# Fitting a minibinder to an SRPBCC family protein

How do you cover an oily surface that has charges around it? That is the problem at this site on an SRPBCC family protein. A helical stretch rich in leucine and phenylalanine lies near nonpolar strand residues, with arginines and glutamines close by. A binder must bury the hydrocarbon without leaving polar groups stranded.

Here is the target: MTTLNGSILISRPVEEVFDFVADERNEPAYNPQMRSVEKTTPGPIGVGTLWHVVTTSRRRATPFELEVTEYTRPSRLGSMTRMASADITGTLTFVPHGRGALMSWSWDLRLKGMLKLATPLFALLGRRQEQRIWSRLKVHLESGG

And here is our starting binder, 68 residues with three helices: DLDDEELAALAVEIIARAAGGSGNPEEVIEALEAAADVFEPFGEDPVYDAAQRELDEVEREARRRRRR

In silico complex, binder last:
């Protein structure tokens, strides 16, 4: 098990940042690999919400499900993704910072099978990719979306 | 320090060598397919490209052996 951590300051109100991120249907706006996201559970977004995600892969697409495991508006969002290759679980936290929001992530990455042998390399790549994705979110939200 | 493409290539090499110890190319293929998908949720995926290149090579080598 390996932890991916980081934080980013977004110059938007904390409630706005939380609500945008908590709705996975918004993720294609800042994550170029996501083709579509559908909510497959009824009712409002909250613990137990399932998102069906289809990505844009160059040669294959592998859909996956993301489950909301924690939901405390506007401060905390938890999720779990289970895949054949890995389990990814963890949280986003949101703290007011001046007129903006400090968003922090903490993901546990559990690689399966032979992939465990390359865990440190996957962790380093994952940390870099997380910083890039959330930087795209920052640019998107700060530019008026 | 290694860039993302270099890190991805190293990770794929480690996995391919470990899976290849049995001499069964199907195990190498399965491990590389799993590696290609790890970062699908995270956006950019340099491991996908590295894994696909190695998969192409493994499959070419298997075809050559069957023809001989």
């Amino acid at each position: 098990m390996t932890t991916l951590n980081g934080s980013i300051l977004i110059s938007r109100p904390v409630e706005e940042v939380f609500d945008f991120v908590a709705d996975e249907r918004n993720e294609p706006a800042y994550n170029p690999q996501m083709r579509s996201v559908e909510k497959t559970t009824p009712g409002p977004i909250g613990v137990g919400t399932l998102w069906h995600v289809v990505t844009t892969s160059r040669r294959r697409a592998t859909p996956f499900e993301l489950e909301v495991t924690e939901y405390t508006r506007p401060s905390r969002l938890g999720s779990m993704t289970r895949m054949a290759s890995a389990d990814i679980t963890g949280t986003l936290t949101f703290v007011p910072h001046g007129r903006g929001a400090l968003m922090s992530w903490s993901w546990d990455l559990r690689l399966k099978g032979m992939l465990k042998l390359a865990t440190p390399l996957f962790a380093l790549l994952g940390r870099r990719q997380e910083q890039r994705i959330w930087s795209r979110l920052k640019v998107h939200l700060e530019s008026g979306g | 320090d290694l860039d993302d493409e270099e890190l991805a290539a190293l990770a794929v090499e480690i996995i391919a060598r470990a899976a290849g110890g049995s001499g069964n190319p199907e195990e190498v293929i399965e491990a590389l397919e799993a590696a290609a998908d790890v970062f699908e949720p995270f956006g950019e995926d340099p491991v996908y490209d590295a894994a696909q290149r190695e998969l192409d090579e493994v499959e070419r080598e298997a075809r050559r052996r069957r023809r001989r």

The effects we discuss come from evaluating the interfaces of predicted structures, so both structures and outcomes are computed, not measured. Each variant is built on the working design, the best so far, and compared with it. Substitutions always belong to the binder.

## 1. Y48W

We begin in the binder's third helix, where Y48 rests against the target's R59 and hydrogen-bonds to its backbone. Modeled here is Y48W, and it appears to impair binding severely. No reliable pose emerges, so we cannot describe new contacts. Tryptophan is bulkier and lacks the hydroxyl, and either difference could matter. We keep tyrosine.

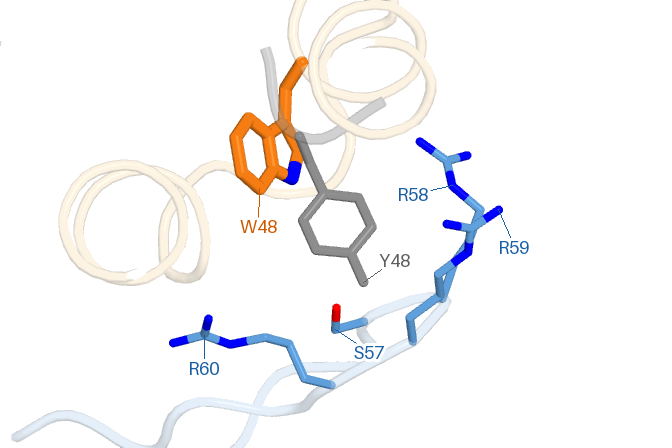
Y48W near target residues S57 to R60, with the variant laid onto the earlier pose; the old side chain is gray, the new one orange and the target's residues blue. These views use one predicted model apiece and draw its polar contacts as dashes; the description keeps to bonds found in a majority of the models.

## 2. D49E

Next door, the binder's D49 forms a salt bridge with the target's R58. D49E may leave the binder about as potent as the working design. The longer glutamate finds no steady partner, which suggests the bridge contributes little, as is common for exposed ion pairs. Aspartate stays.

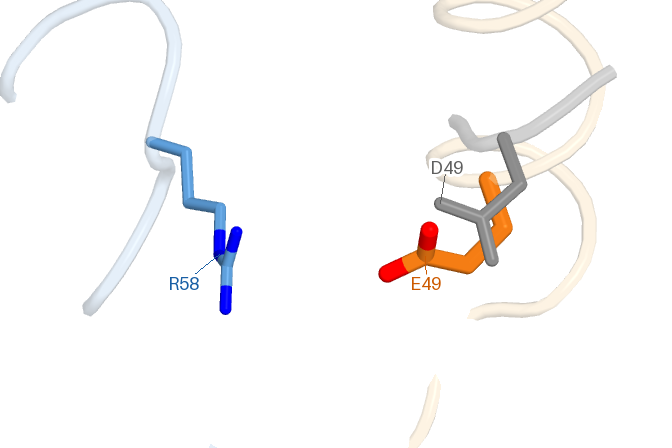
D49E beside the target's R58.

## 3. F42L

In the loop after helix 2, the binder's F42 nestles against the target's I88, Q129 and E130. If F42L were made, binding would probably be compromised. Leucine only grazes Q129, and the binder's V38 and F39 lose contact with the target's F122 and Q129, respectively. The ring likely fills a space that leucine cannot, so we keep it.

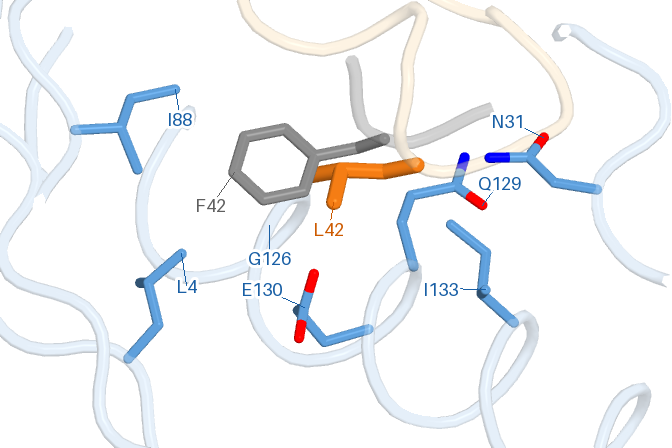
F42L among target residues including I88, Q129 and E130.

## 4. A18P and D56N

The binder's A18, in helix 1, just brushes the target's M114 and L117, while D56, in helix 3, brushes R59. Modeled together, A18P and D56N appear to weaken binding. Neither new residue holds a target contact, and the packing of helices 1 and 2 shifts. Proline can disrupt a helix, but we cannot separate the two effects. Both are dropped.

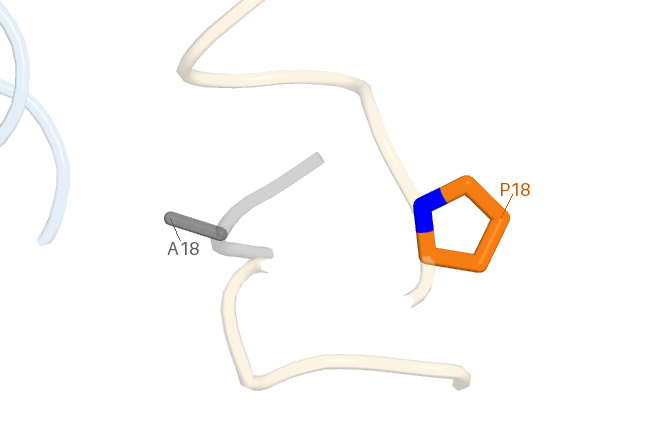
A18P, with the old binder laid onto the new pose and no target residue close enough to draw.

## 5. F39D

The binder's F39, in helix 2, lies against the target's F122, L125, G126 and Q129. F39D may make the binder less potent. The pose changes, and the aspartate's backbone hydrogen-bonds to the target's R132. A carboxylate is costly to bury, so it probably cannot take over the ring's largely nonpolar seat. Phenylalanine remains.

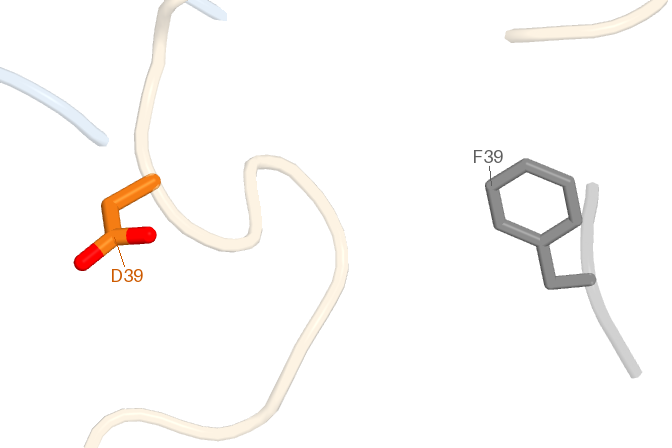
F39D, with the old binder laid onto the new pose and no target residue within drawing range.

## 6. P41W

Back in the loop, the binder's P41 touches the target's F64 and M83. With P41W, binding would probably be essentially unchanged. Tryptophan keeps both partners and adds T81 and I88, while the binder's F39 and F42 exchange or lose some of theirs. Perhaps that rearrangement offsets the extra burial. We stay with proline.

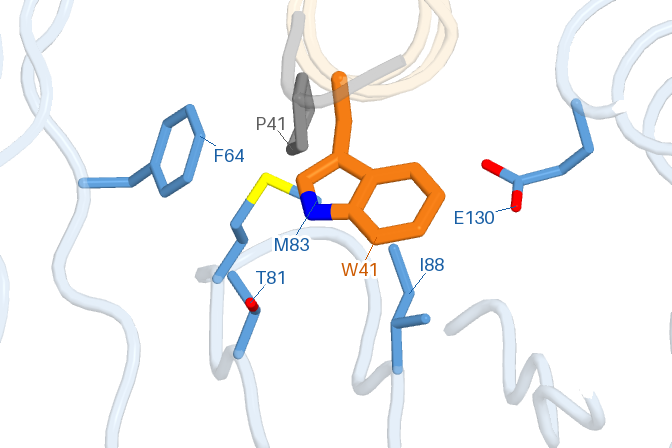
P41W with the target's F64, T81, M83, I88 and E130.

## 7. D4L

In helix 1, the binder's D4 leans on the target's L125 and forms salt bridges with R128 and R132. When D4L is modeled, it appears to impair binding. The prediction settles on no trustworthy pose. Leucine could suit L125, but it offers the arginines no countercharge, which may explain the loss. We retain aspartate.

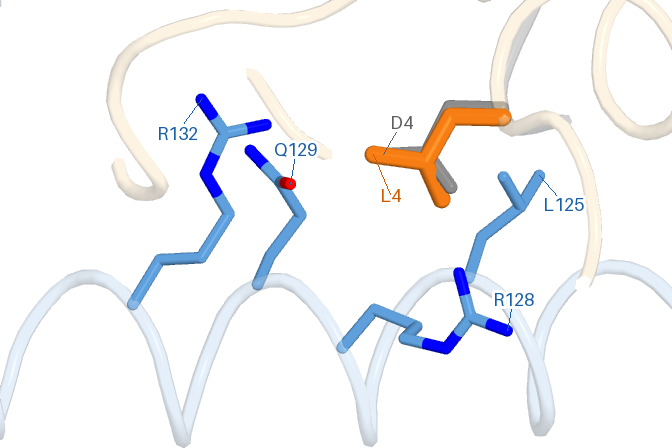
D4L near the target's L125, R128, Q129 and R132.

## 8. P41L

We return to the binder's P41 and its target partners, F64 and M83. P41L may render the binder more potent. Leucine touches the same pair, and the binder's E40 now meets the target's S57. The binder's F39 and F42 shift as they did with tryptophan, so that shift alone cannot explain the gain. Plausibly, leucine relaxes proline's backbone constraint without imposing tryptophan's bulk. P41L enters the working design.

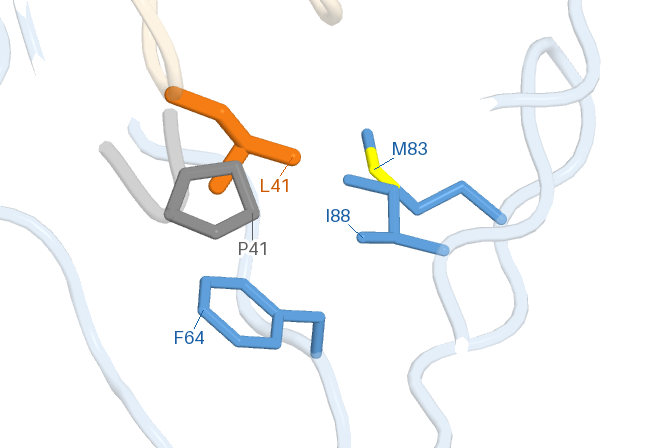
P41L with the target's F64, M83 and I88.

## 9. L7V

The binder's L7, in helix 1, sits against the target's L124 and L125. If L7V were made, binding would probably improve. Valine keeps both leucines and adds L121, while the binder's F42 gains contact with the target's L125, and its Q52 with R59. How does a smaller residue touch more? Perhaps it lets the helices settle closer. We carry L7V forward.

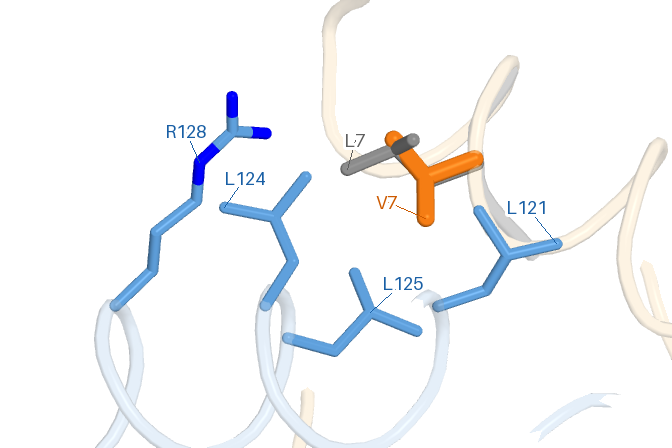
L7V facing the target's L121, L124, L125 and R128.

## 10. E27A

The binder's E27, in helix 2, has no lasting contact with the target. In the model, E27A appears to leave binding unaffected. Alanine makes no steady contact either. The bridge from the binder's D49 to the target's R58 disappears, another sign that it may be dispensable. Glutamate stays.

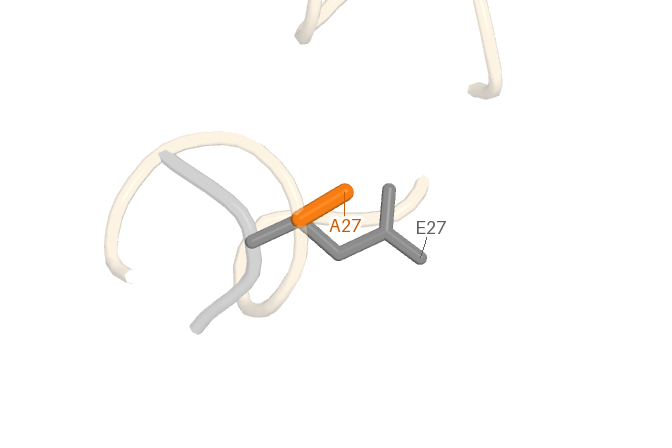
E27A in the binder, with no target residue near enough to show.

## 11. F39Y

In the working design, the binder's F39 rests on the target's F122 and L125. F39Y may lower the binder's potency. Tyrosine keeps both partners, but the binder's E40 pulls away from the target's T55 and S57, and D49 from R58. Recall the aspartate: this position seems to dislike polar groups, even a single hydroxyl. We keep phenylalanine.

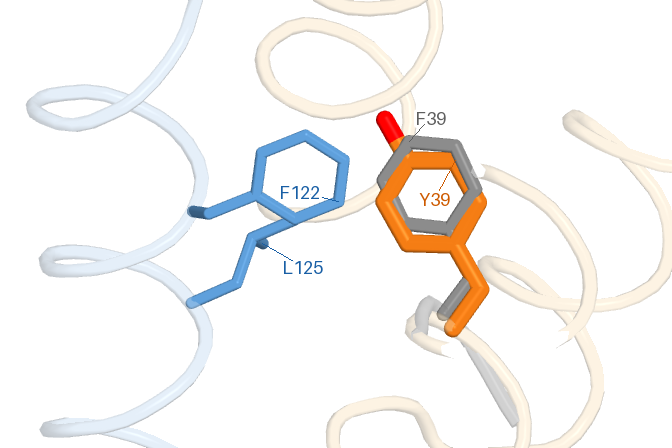
F39Y against the target's F122 and L125.

## 12. A34N and D45N

The binder's A34, in helix 2, touches the target's L115, and its loop residue D45 currently forms a salt bridge with R58. Were A34N and D45N made together, binding would probably be improved.

N34 keeps L115, meets the target's S85 and hydrogen-bonds to it through the backbone. N45 gives up the bridge for a backbone hydrogen bond to the target's Q33. The binder's F39 also bonds to Q33, and its D4 to Q129, though some loop packing is lost. These hydrogen bonds may secure the pose, but neither substitution can take the credit alone. Both join the working design.

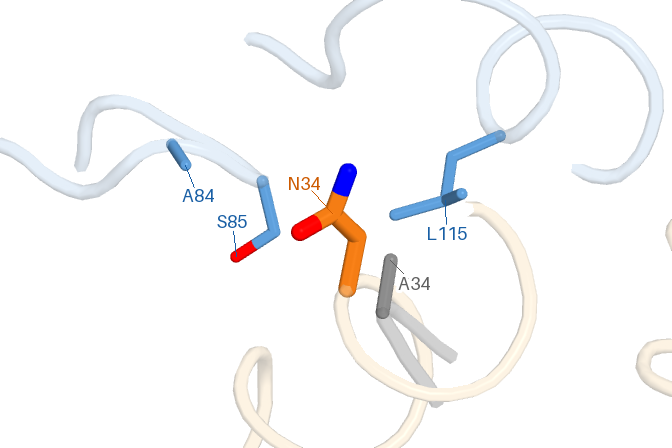
A34N beside the target's A84, S85 and L115.

## 13. A11I

The binder's A11, in helix 1, contacts the target's L121 and F122. Here we model A11I, which appears to make little difference to binding. Isoleucine adds the target's A118, but the binder's I15 loses A118 and F122. One side chain seems simply to take over from another. Alanine remains.

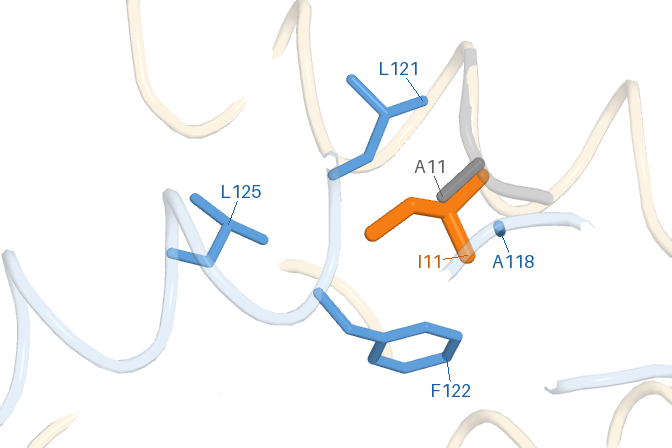
A11I with the target's A118, L121, F122 and L125.

## 14. N24D

The binder's N24, in the loop between helices 1 and 2, has no steady target partner. N24D may leave the binder about equally potent. Aspartate finds no partner either, so the added charge probably just faces water. We keep asparagine.

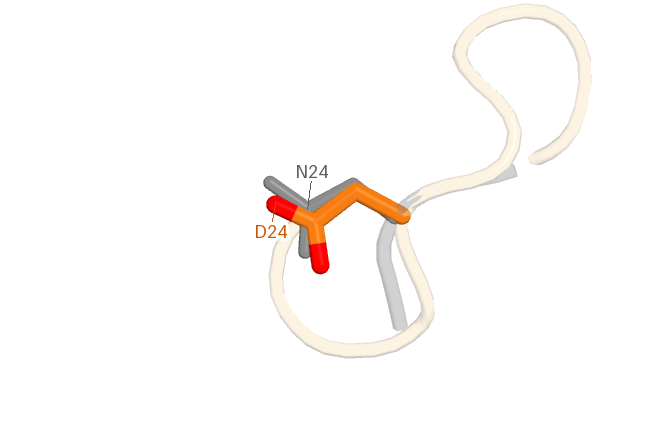
N24D, with no target residue close enough to appear.

## 15. V38L

The binder's V38, in helix 2, fits against the target's L111 and F122. If V38L were made, binding would probably be badly compromised. Leucine keeps F122 but trades L111 for A86. Despite new contacts elsewhere, the binder's D4, N34 and F39 lose their hydrogen bonds to the target's Q129, S85 and Q33. In a snug space, one extra carbon may displace the helix. Valine stays.

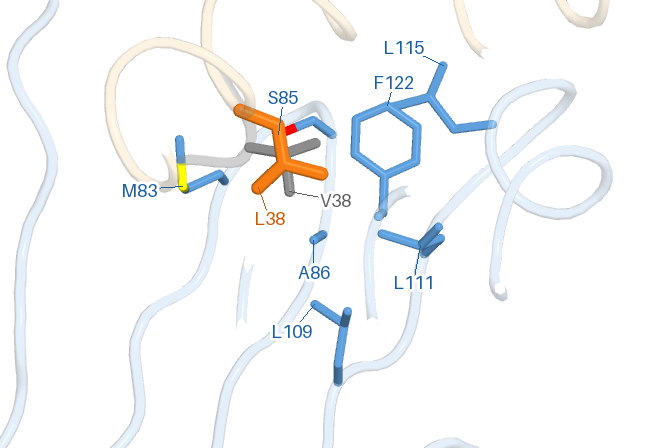
V38L among target residues including S85, A86, L111 and F122.

## 16. V38M

Again we start from the binder's V38 against the target's L111 and F122. Modeling V38M, we find that it appears to impair binding. Methionine keeps both partners and adds S85 and A86, yet the binder's D4 and N34 again lose their hydrogen bonds. It too is probably oversized, though its flexibility may explain why it costs less than leucine. We keep valine.

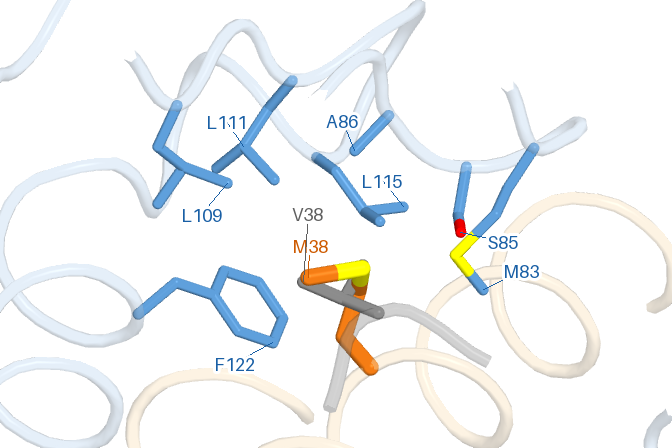
V38M surrounded by target residues including S85, A86, L111 and F122.

## What this target asks of a binder

The best design overall is variant 12, carrying L7V, A34N, P41L and D45N. It is predicted to bind far better than the start, with a confidently modeled interface.

Its sequence is: DLDDEEVAALAVEIIARAAGGSGNPEEVIEALENAADVFELFGENPVYDAAQRELDEVEREARRRRRR

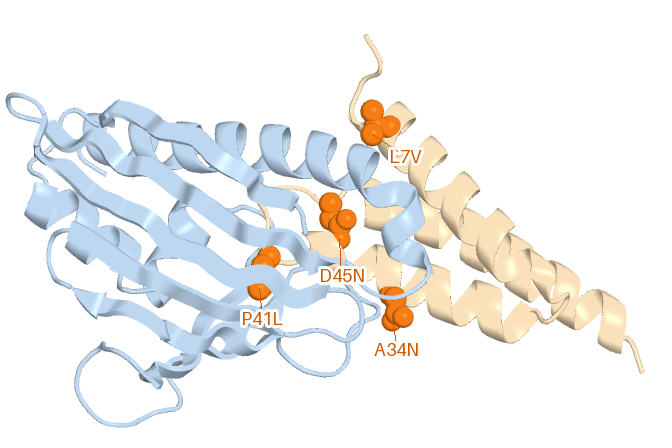
The whole final complex, with the target pale blue, the binder pale orange and the side chains that differ from the start as orange spheres.

The predictions favor a closely fitted nonpolar core. The binder's V7, L10, A11, I14 and I15 cover the target's helical surface from L115 to L125. Compact valine is preferred at binder positions 7 and 38, and plain phenylalanine at 39, against the target's F122 and L125. In the binder's loop, position 41 favors leucine beside the target's F64, and position 42 favors phenylalanine beside I88.

Around that core, the models favor aspartate at binder position 4, facing the target's R128 and R132, and tyrosine at 48, by the loop carrying S57 and R59. Asparagines at 34 and 45 are favored as a pair, accompanied by backbone hydrogen bonds to the target's S85 and Q33. The substitutions tried at binder positions 11, 24, 27 and 49 matter little.

The predictions argue against lengthening position 38, adding polarity at 39, shrinking 42, putting tryptophan at 48, replacing the acid at 4 with leucine, or combining A18P with D56N. At this site they favor side chains that fit without disturbing their neighbors, even when a larger one would touch more of the target.